Designing an antibody Fv against a Sorangium cellulosum cupin protein

The surface this antibody covers is a patch of strands and loops on a cupin type-2 domain-containing protein from Sorangium cellulosum. Two arginines and a glutamate lie there among small polar and nonpolar residues.

Target sequence: MTAVALGGCADAPGSAGTHAGEEGHEGGGQARVTTLLTEPLGAAPGLEARVLTVELPPGSSSPAHRHPGQIFAYVLEGTVLTGLDGQPPVRYTQGQTWSEAPGQLHSVSRNESATAPAKLLVFFVTEPGKPVVEPAP

Starting Fv: VH: QVQLVQSGAEVKKPGASVKVSCKASGYTFTDHNIQWVRQAPGQGLEWMGEILPINGYTEYTENFKDRVTMTRDTSTSTVYMELSSLRSEDTAVYYCARRNDKLGPDGILDVWGQGTLVTVSS VL: DIQMTQSPSSLSASVGDRVTITCGASENINNLLNWYQQKPGKAPKLLIYGADNLADGVPSRFSGSGSGTDFTLTISSLQPEDFATYYCQNVRILPFTFGQGTKVEIK

Backbone model:
Amino acid sequence: MTAVALGGCADAPGSAGTHAGEEGHEGGGQARVTTLLTEPLGAAPGLEARVLTVELPPGSSSPAHRHPGQIFAYVLEGTVLTGLDGQPPVRYTQGQTWSEAPGQLHSVSRNESATAPAKLLVFFVTEPGKPVVEPAP
Amino acid sequence: QVQLVQSGAEVKKPGASVKVSCKASGYTFTDHNIQWVRQAPGQGLEWMGEILPINGYTEYTENFKDRVTMTRDTSTSTVYMELSSLRSEDTAVYYCARRNDKLGPDGILDVWGQGTLVTVSS
Amino acid sequence: DIQMTQSPSSLSASVGDRVTITCGASENINNLLNWYQQKPGKAPKLLIYGADNLADGVPSRFSGSGSGTDFTLTISSLQPEDFATYYCQNVRILPFTFGQGTKVEIK
């Protein structure tokens, strides 16, 4: 699935996934993913790198999800709460980073600000054609 | 003038529930999150959880998640904290506090309610 | 849950003394630490946010320092109104736990 949406409904399970599909009623509140660059990795044949931005609208949260490849995230703007696996969510502020191993559960993805967006720069390393997001098992 | 005004003191028996209100005024209610903190007599502060009034989203500590419910009513600019299955160790002053994230990305508890004493006794 | 350990639990001091209170976090919290003052029968009041930023209306005799796991609140010249209990709070890692408090009493 070329599902790129980390979007979600703040109060309803199942408001995740691609743009507005079955979640359908959280307009303006879903994360927006933009692909800036896709390149093959010469040093690691069979893999590609994607550079993405992810914008989390004020007060938004994403449903739990996984990534089929390696994620490196950098906070460009605002503050996000990020929870991985069963670990407590952590607040990351502008300029801070984290990583997600392939298949790691991204259990919490929230923008706690009611008024300001948050924006991430994301480096994603995966096999060509893999979706950015996969359903949490 | 920014204010959080809480409901009055309550006396409850073990096993009952209590619902404490926190009415906000002097600012746009949906612009700021509300956190709840309690303090047992002679003890320190215990963070209970947070509610985002803009959408009603909540986060609770593990200790309380099975017994606490936080809600809001945007038409009255009021949040509520309900704690069920009360025990004597739930005797405490319960505070609501506003999280202001305009002073920086970490957010701060800049305005506190006056506190609500809940006494649980048989 | 992240543990926030304050030291000392209490202290006695005289007006004009320099007072130092420490707060240790069990995990790295960067500079995401706040300090509060609480007087008996009153709600806590914010003093310091982000480890070293003075909140509005707080006298300049209060200061904060530290990052990572080790933080300090300093009162450079204790005043009569500073006798209170002081709390640190982790604001990086959920749950946003408080330290156990440090009571500053009249000697």

Numbering runs sequentially along each chain, and binder residues are marked VH or VL. Every structure here, and every gain, loss or tie, is a computed estimate rather than a measurement.

At the outset, VL CDR3 lies along target P88 to R91, while VH mainly covers target G59 and R110 to T115. Each round is judged against the parent sequence, the best design up to that point.

The first round pairs VL V91→I with VL L94→I. The valine's backbone hydrogen-bonds to target R91, while the leucine rests against target L81 and P89 and shares a backbone hydrogen bond with P89. Introduce both swaps and what you get is a predicted decline in binding. The isoleucines keep those contacts and VH R99 gains a hydrogen bond to target E112, but contacts elsewhere with target P88, R91 and R110 drop away. The altered shapes may disturb the fit, though neither swap can be blamed individually.

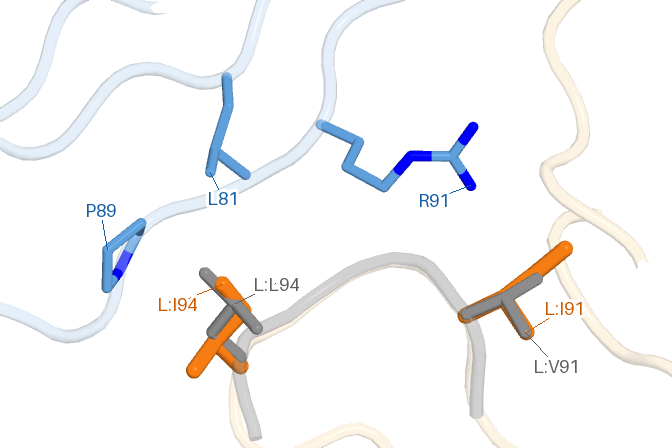
VL V91→I and L94→I beside target L81, P89 and R91, with old side chains gray, new ones orange and target residues blue. Each close-up shows one of several predicted models, with close polar atoms joined by dashes; a bond that most other predictions lack is treated as absent in the text.

VL I93→T changes a residue that leans on target P88 and V90. Compared with the parent sequence, it produces looser predicted binding. Threonine reaches the same partners, but VL L32 loses touch with target R91. A smaller, more polar side chain probably suits this nonpolar spot less well.

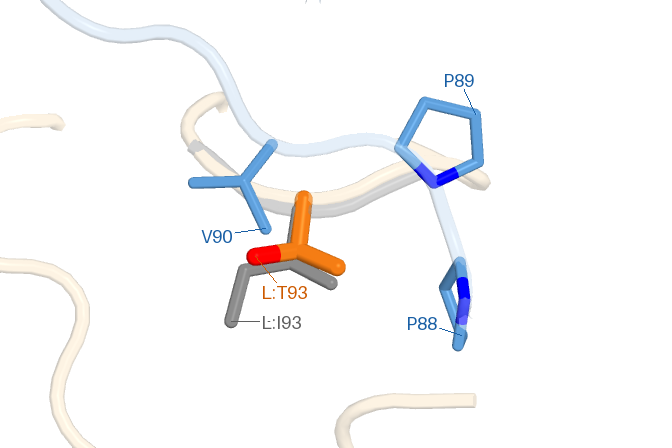
VL I93→T with target P88, P89 and V90.

VH D101→Y replaces an aspartate that touches and hydrogen-bonds to target S113. The variant is predicted to be strongly affinity-lowering. Its complex cannot be placed reliably, so the new contacts are unknown. A large ring may not fit where the short carboxylate did.

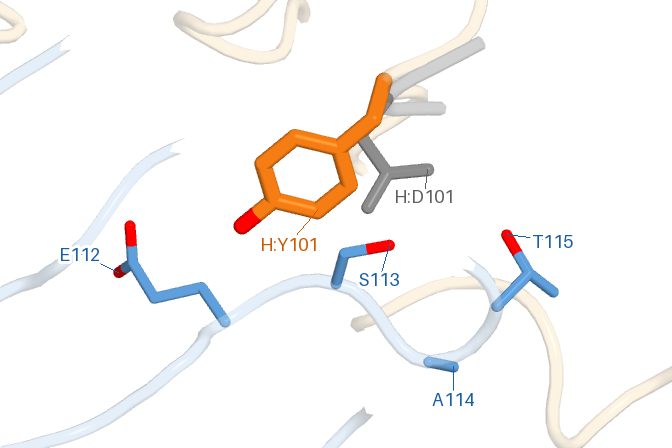
VH D101→Y with target E112 through T115.

VH P105→A alters a proline that sits against target T93 and makes a backbone hydrogen bond to target T79. Introduce it and modelled binding declines. Alanine only grazes target T79, R91 and T93, so it seems to give up the proline's contacts without offering anything in return.

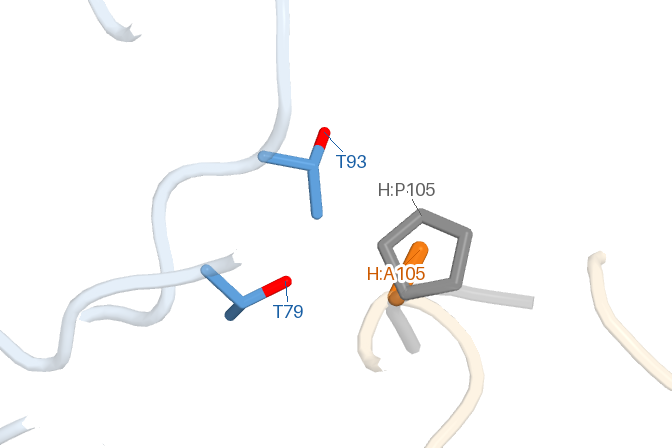
VH P105→A with target T79 and T93.

VL V91→Q revisits the valine whose backbone bonds to target R91. Set against the parent sequence, it produces roughly equivalent predicted binding. Glutamine keeps that bond and adds another to the same arginine, but the binder shifts on the target, which may offset the gain. The swap is not kept.

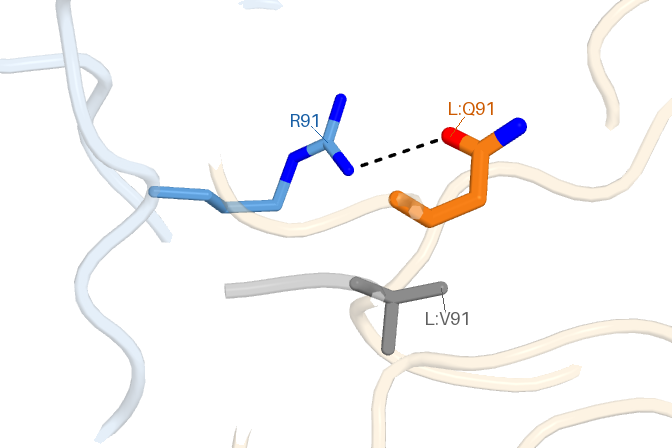
VL V91→Q with target R91.

VH L52→F enlarges a residue that only brushes target G59, R110 and E112. This variant is computed to be affinity-lowering. The ring presses against target R110 and E112, and neighbouring VH residues gain contacts, while VH P105 loses its bond to target T79. A rigid ring may force small rearrangements that cost more than the extra contact earns.

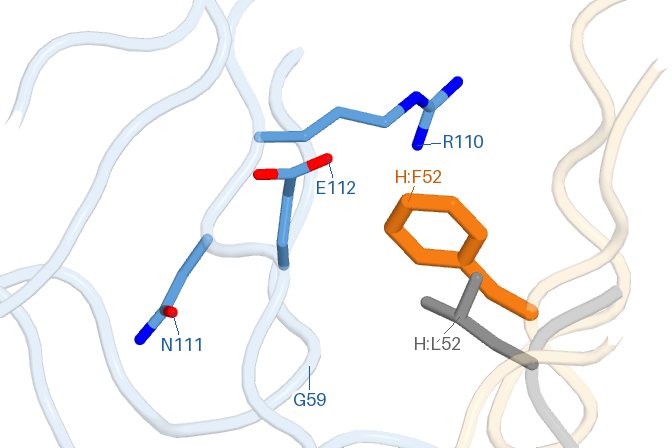
VH L52→F with target G59, R110, N111 and E112.

VL I93→H returns to the isoleucine lying on target P88 and V90. Make this swap and you get a steep decline in predicted binding. No dependable bound arrangement emerges. A flat, polar ring is plausibly a poor match for this nonpolar surface.

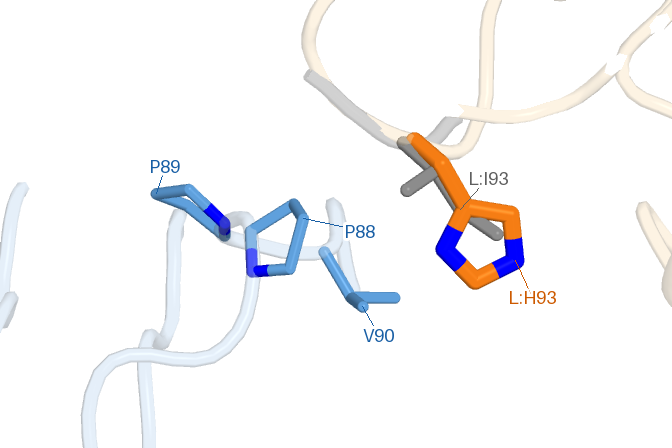
VL I93→H with target P88, P89 and V90.

VL L32→K changes a CDR1 leucine in contact with target R91 and T93. Relative to the parent sequence, modelled binding is looser. Lysine hydrogen-bonds to target T93, but the leucine's packing is gone and VH I54 leaves target A114. A positive charge near target R91 is probably unwelcome too.

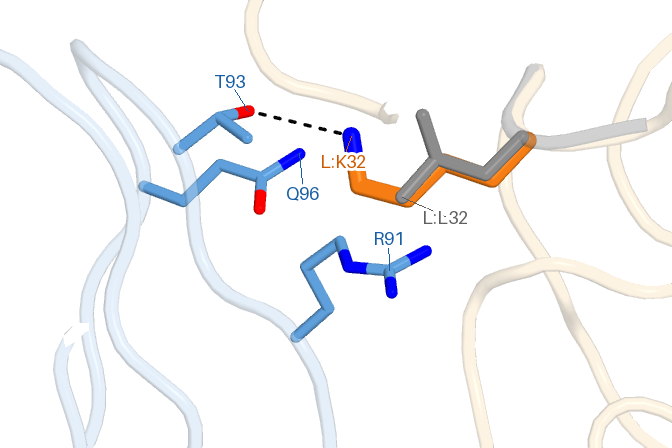
VL L32→K with target R91, T93 and Q96, the old binder overlaid on the new pose.

VL I93→F puts a nonpolar ring in place of the isoleucine on target P88 and V90. The variant is predicted to be sharply affinity-lowering, and its placement is too uncertain to read contacts from. Since both rings fare much worse than threonine, size and shape seem to matter here more than polarity alone.

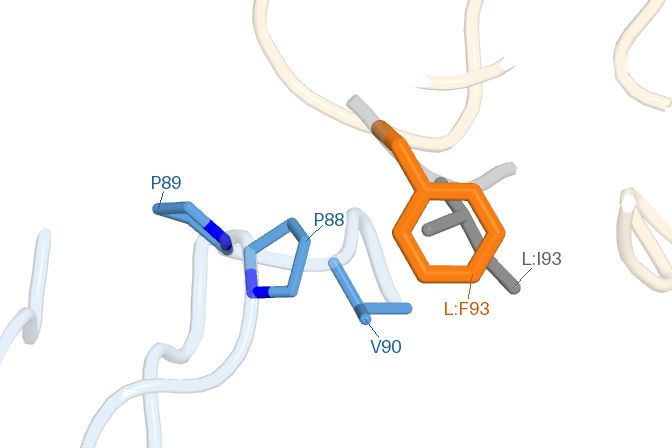
VL I93→F with target P88, P89 and V90.

VL R92→H replaces an arginine that lies against target V90 and pairs backbone to backbone with target R91. Introduce it and computed binding falls a long way. With no trustworthy model of the complex, the cause is unclear, though the long, flexible side chain may help seat the loop.

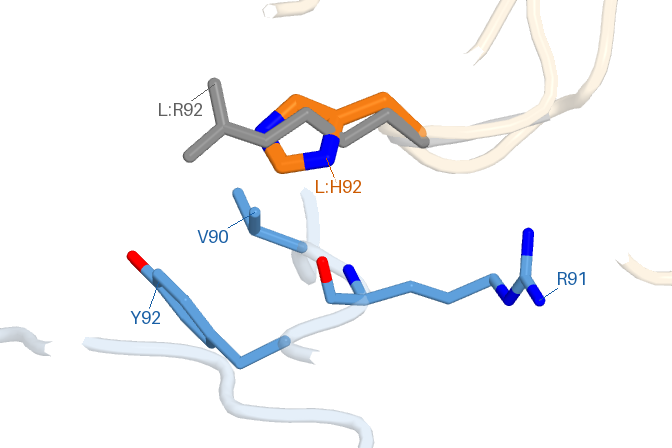
VL R92→H with target V90, R91 and Y92.

VH Y57→N shrinks a tyrosine resting on target S61 and R110. Compared with the parent sequence, it produces tighter predicted binding. Asparagine hydrogen-bonds to the backbone of target G59, and a small polar group may suit this loop better than a ring. VH P105 again loses its bond to target T79, so that bond appears dispensable. This design becomes the parent sequence.

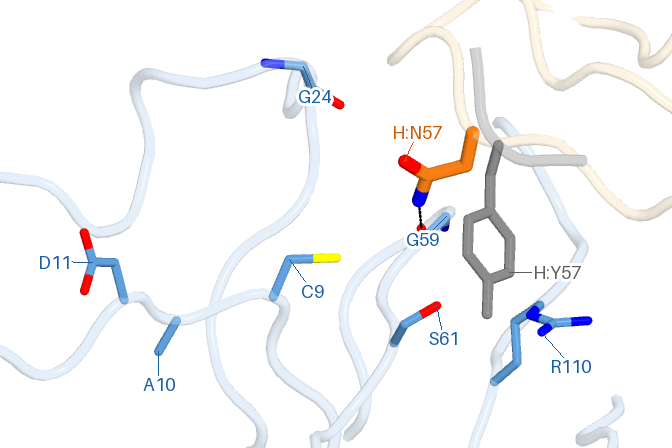
VH Y57→N with nearby target residues, including G59, S61 and R110.

The next round combines VH L52→M with VH P105→G. In the current parent sequence, the leucine touches target G59 and the proline touches target T93. The pair is predicted to be affinity-enhancing. Methionine reaches both target G59 and E112, while glycine makes no lasting contact. A flexible chain may settle where phenylalanine could not, and glycine may allow a loop shape that alanine did not, but their contributions cannot be separated. Both swaps are carried forward.

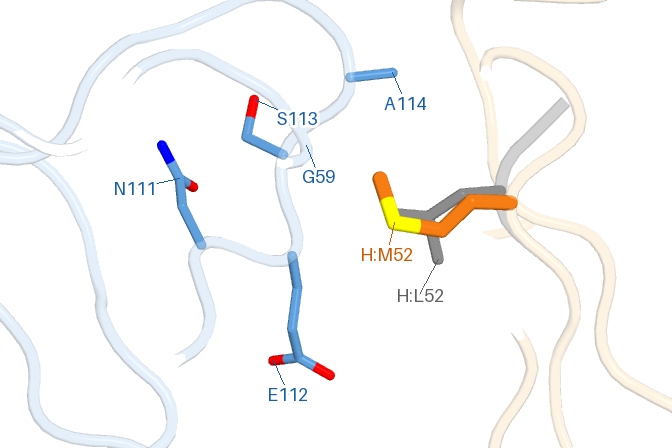
VH L52→M with target G59 and N111 through A114.

VH G107→L adds a side chain where glycine scarcely meets target R91. Introduce it and what you get is a predicted improvement in binding. Leucine lies against target R91, and the backbone of VH G105 now bonds to that arginine. VH D106 loses its contact with it, and VH R99 loses a hydrogen bond to the backbone of target E112. Covering the arginine's flank with nonpolar carbon likely outweighs these losses. The leucine joins the parent sequence.

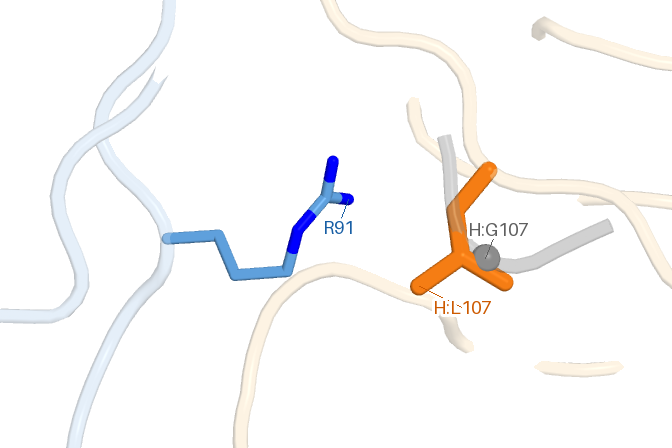
VH G107→L with target R91.

VH L107→F exchanges that leucine on target R91 for a ring. Against the parent sequence, it produces looser modelled binding. Phenylalanine still meets the arginine, but VH M52 loses contact with target A114. The extra bulk may nudge VH out of its fit, and the leucine stays.

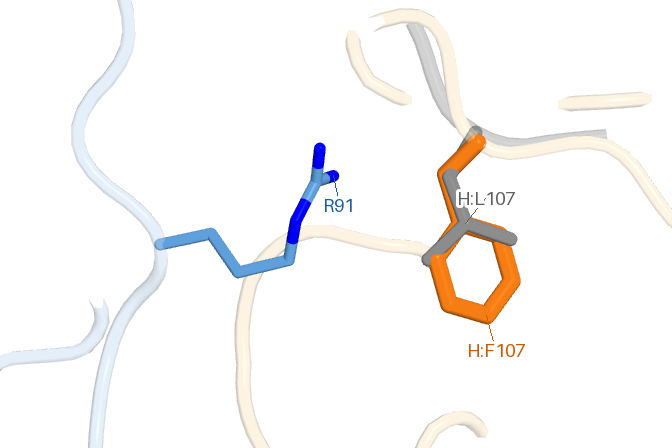
VH L107→F with target R91.

The best design overall carries VH L52→M, Y57→N, P105→G and G107→L, with VL unchanged. It is predicted to bind far better than the starting Fv, and its interface is modelled with confidence.

Final Fv: VH: QVQLVQSGAEVKKPGASVKVSCKASGYTFTDHNIQWVRQAPGQGLEWMGEIMPINGNTEYTENFKDRVTMTRDTSTSTVYMELSSLRSEDTAVYYCARRNDKLGGDLILDVWGQGTLVTVSS VL: DIQMTQSPSSLSASVGDRVTITCGASENINNLLNWYQQKPGKAPKLLIYGADNLADGVPSRFSGSGSGTDFTLTISSLQPEDFATYYCQNVRILPFTFGQGTKVEIK

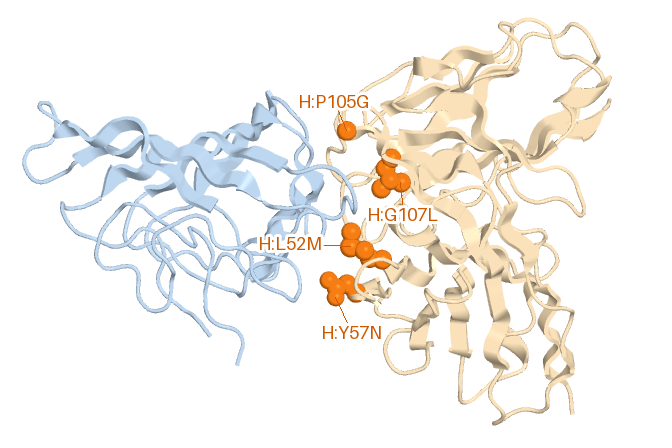
The final complex, with the target pale blue, the binder pale orange and side chains that differ from the start as orange spheres.

The predictions favor a binder that surrounds target R91, with nonpolar side chains at VH L107 and VL F96 and backbone hydrogen bonds from VH G105, VL V91 and VL R92. Beside it, target L81, P89 and V90 are covered by VL L94 and R92, and isoleucine is the best residue tried at VL 93.

Across the patch, target R110 and E112 take salt bridges from VH E59 and R99, while VH N33 and N55 hydrogen-bond to the backbone of target E112 and G59. Flexible VH M52, though introduced only alongside VH G105, spans target G59 and E112 to A114. Small, polar asparagine is favored at VH 57, even though its bond to target G59 is not evident in the final model.

The main thing to avoid is a new ring: every one tried, at VH 52, 101 and 107 or VL 92 and 93, lowers predicted binding. Lysine at VL 32 and alanine at VH 105 are also disfavored. In these models, the target prefers aliphatic packing and compact polar groups to added aromatic bulk.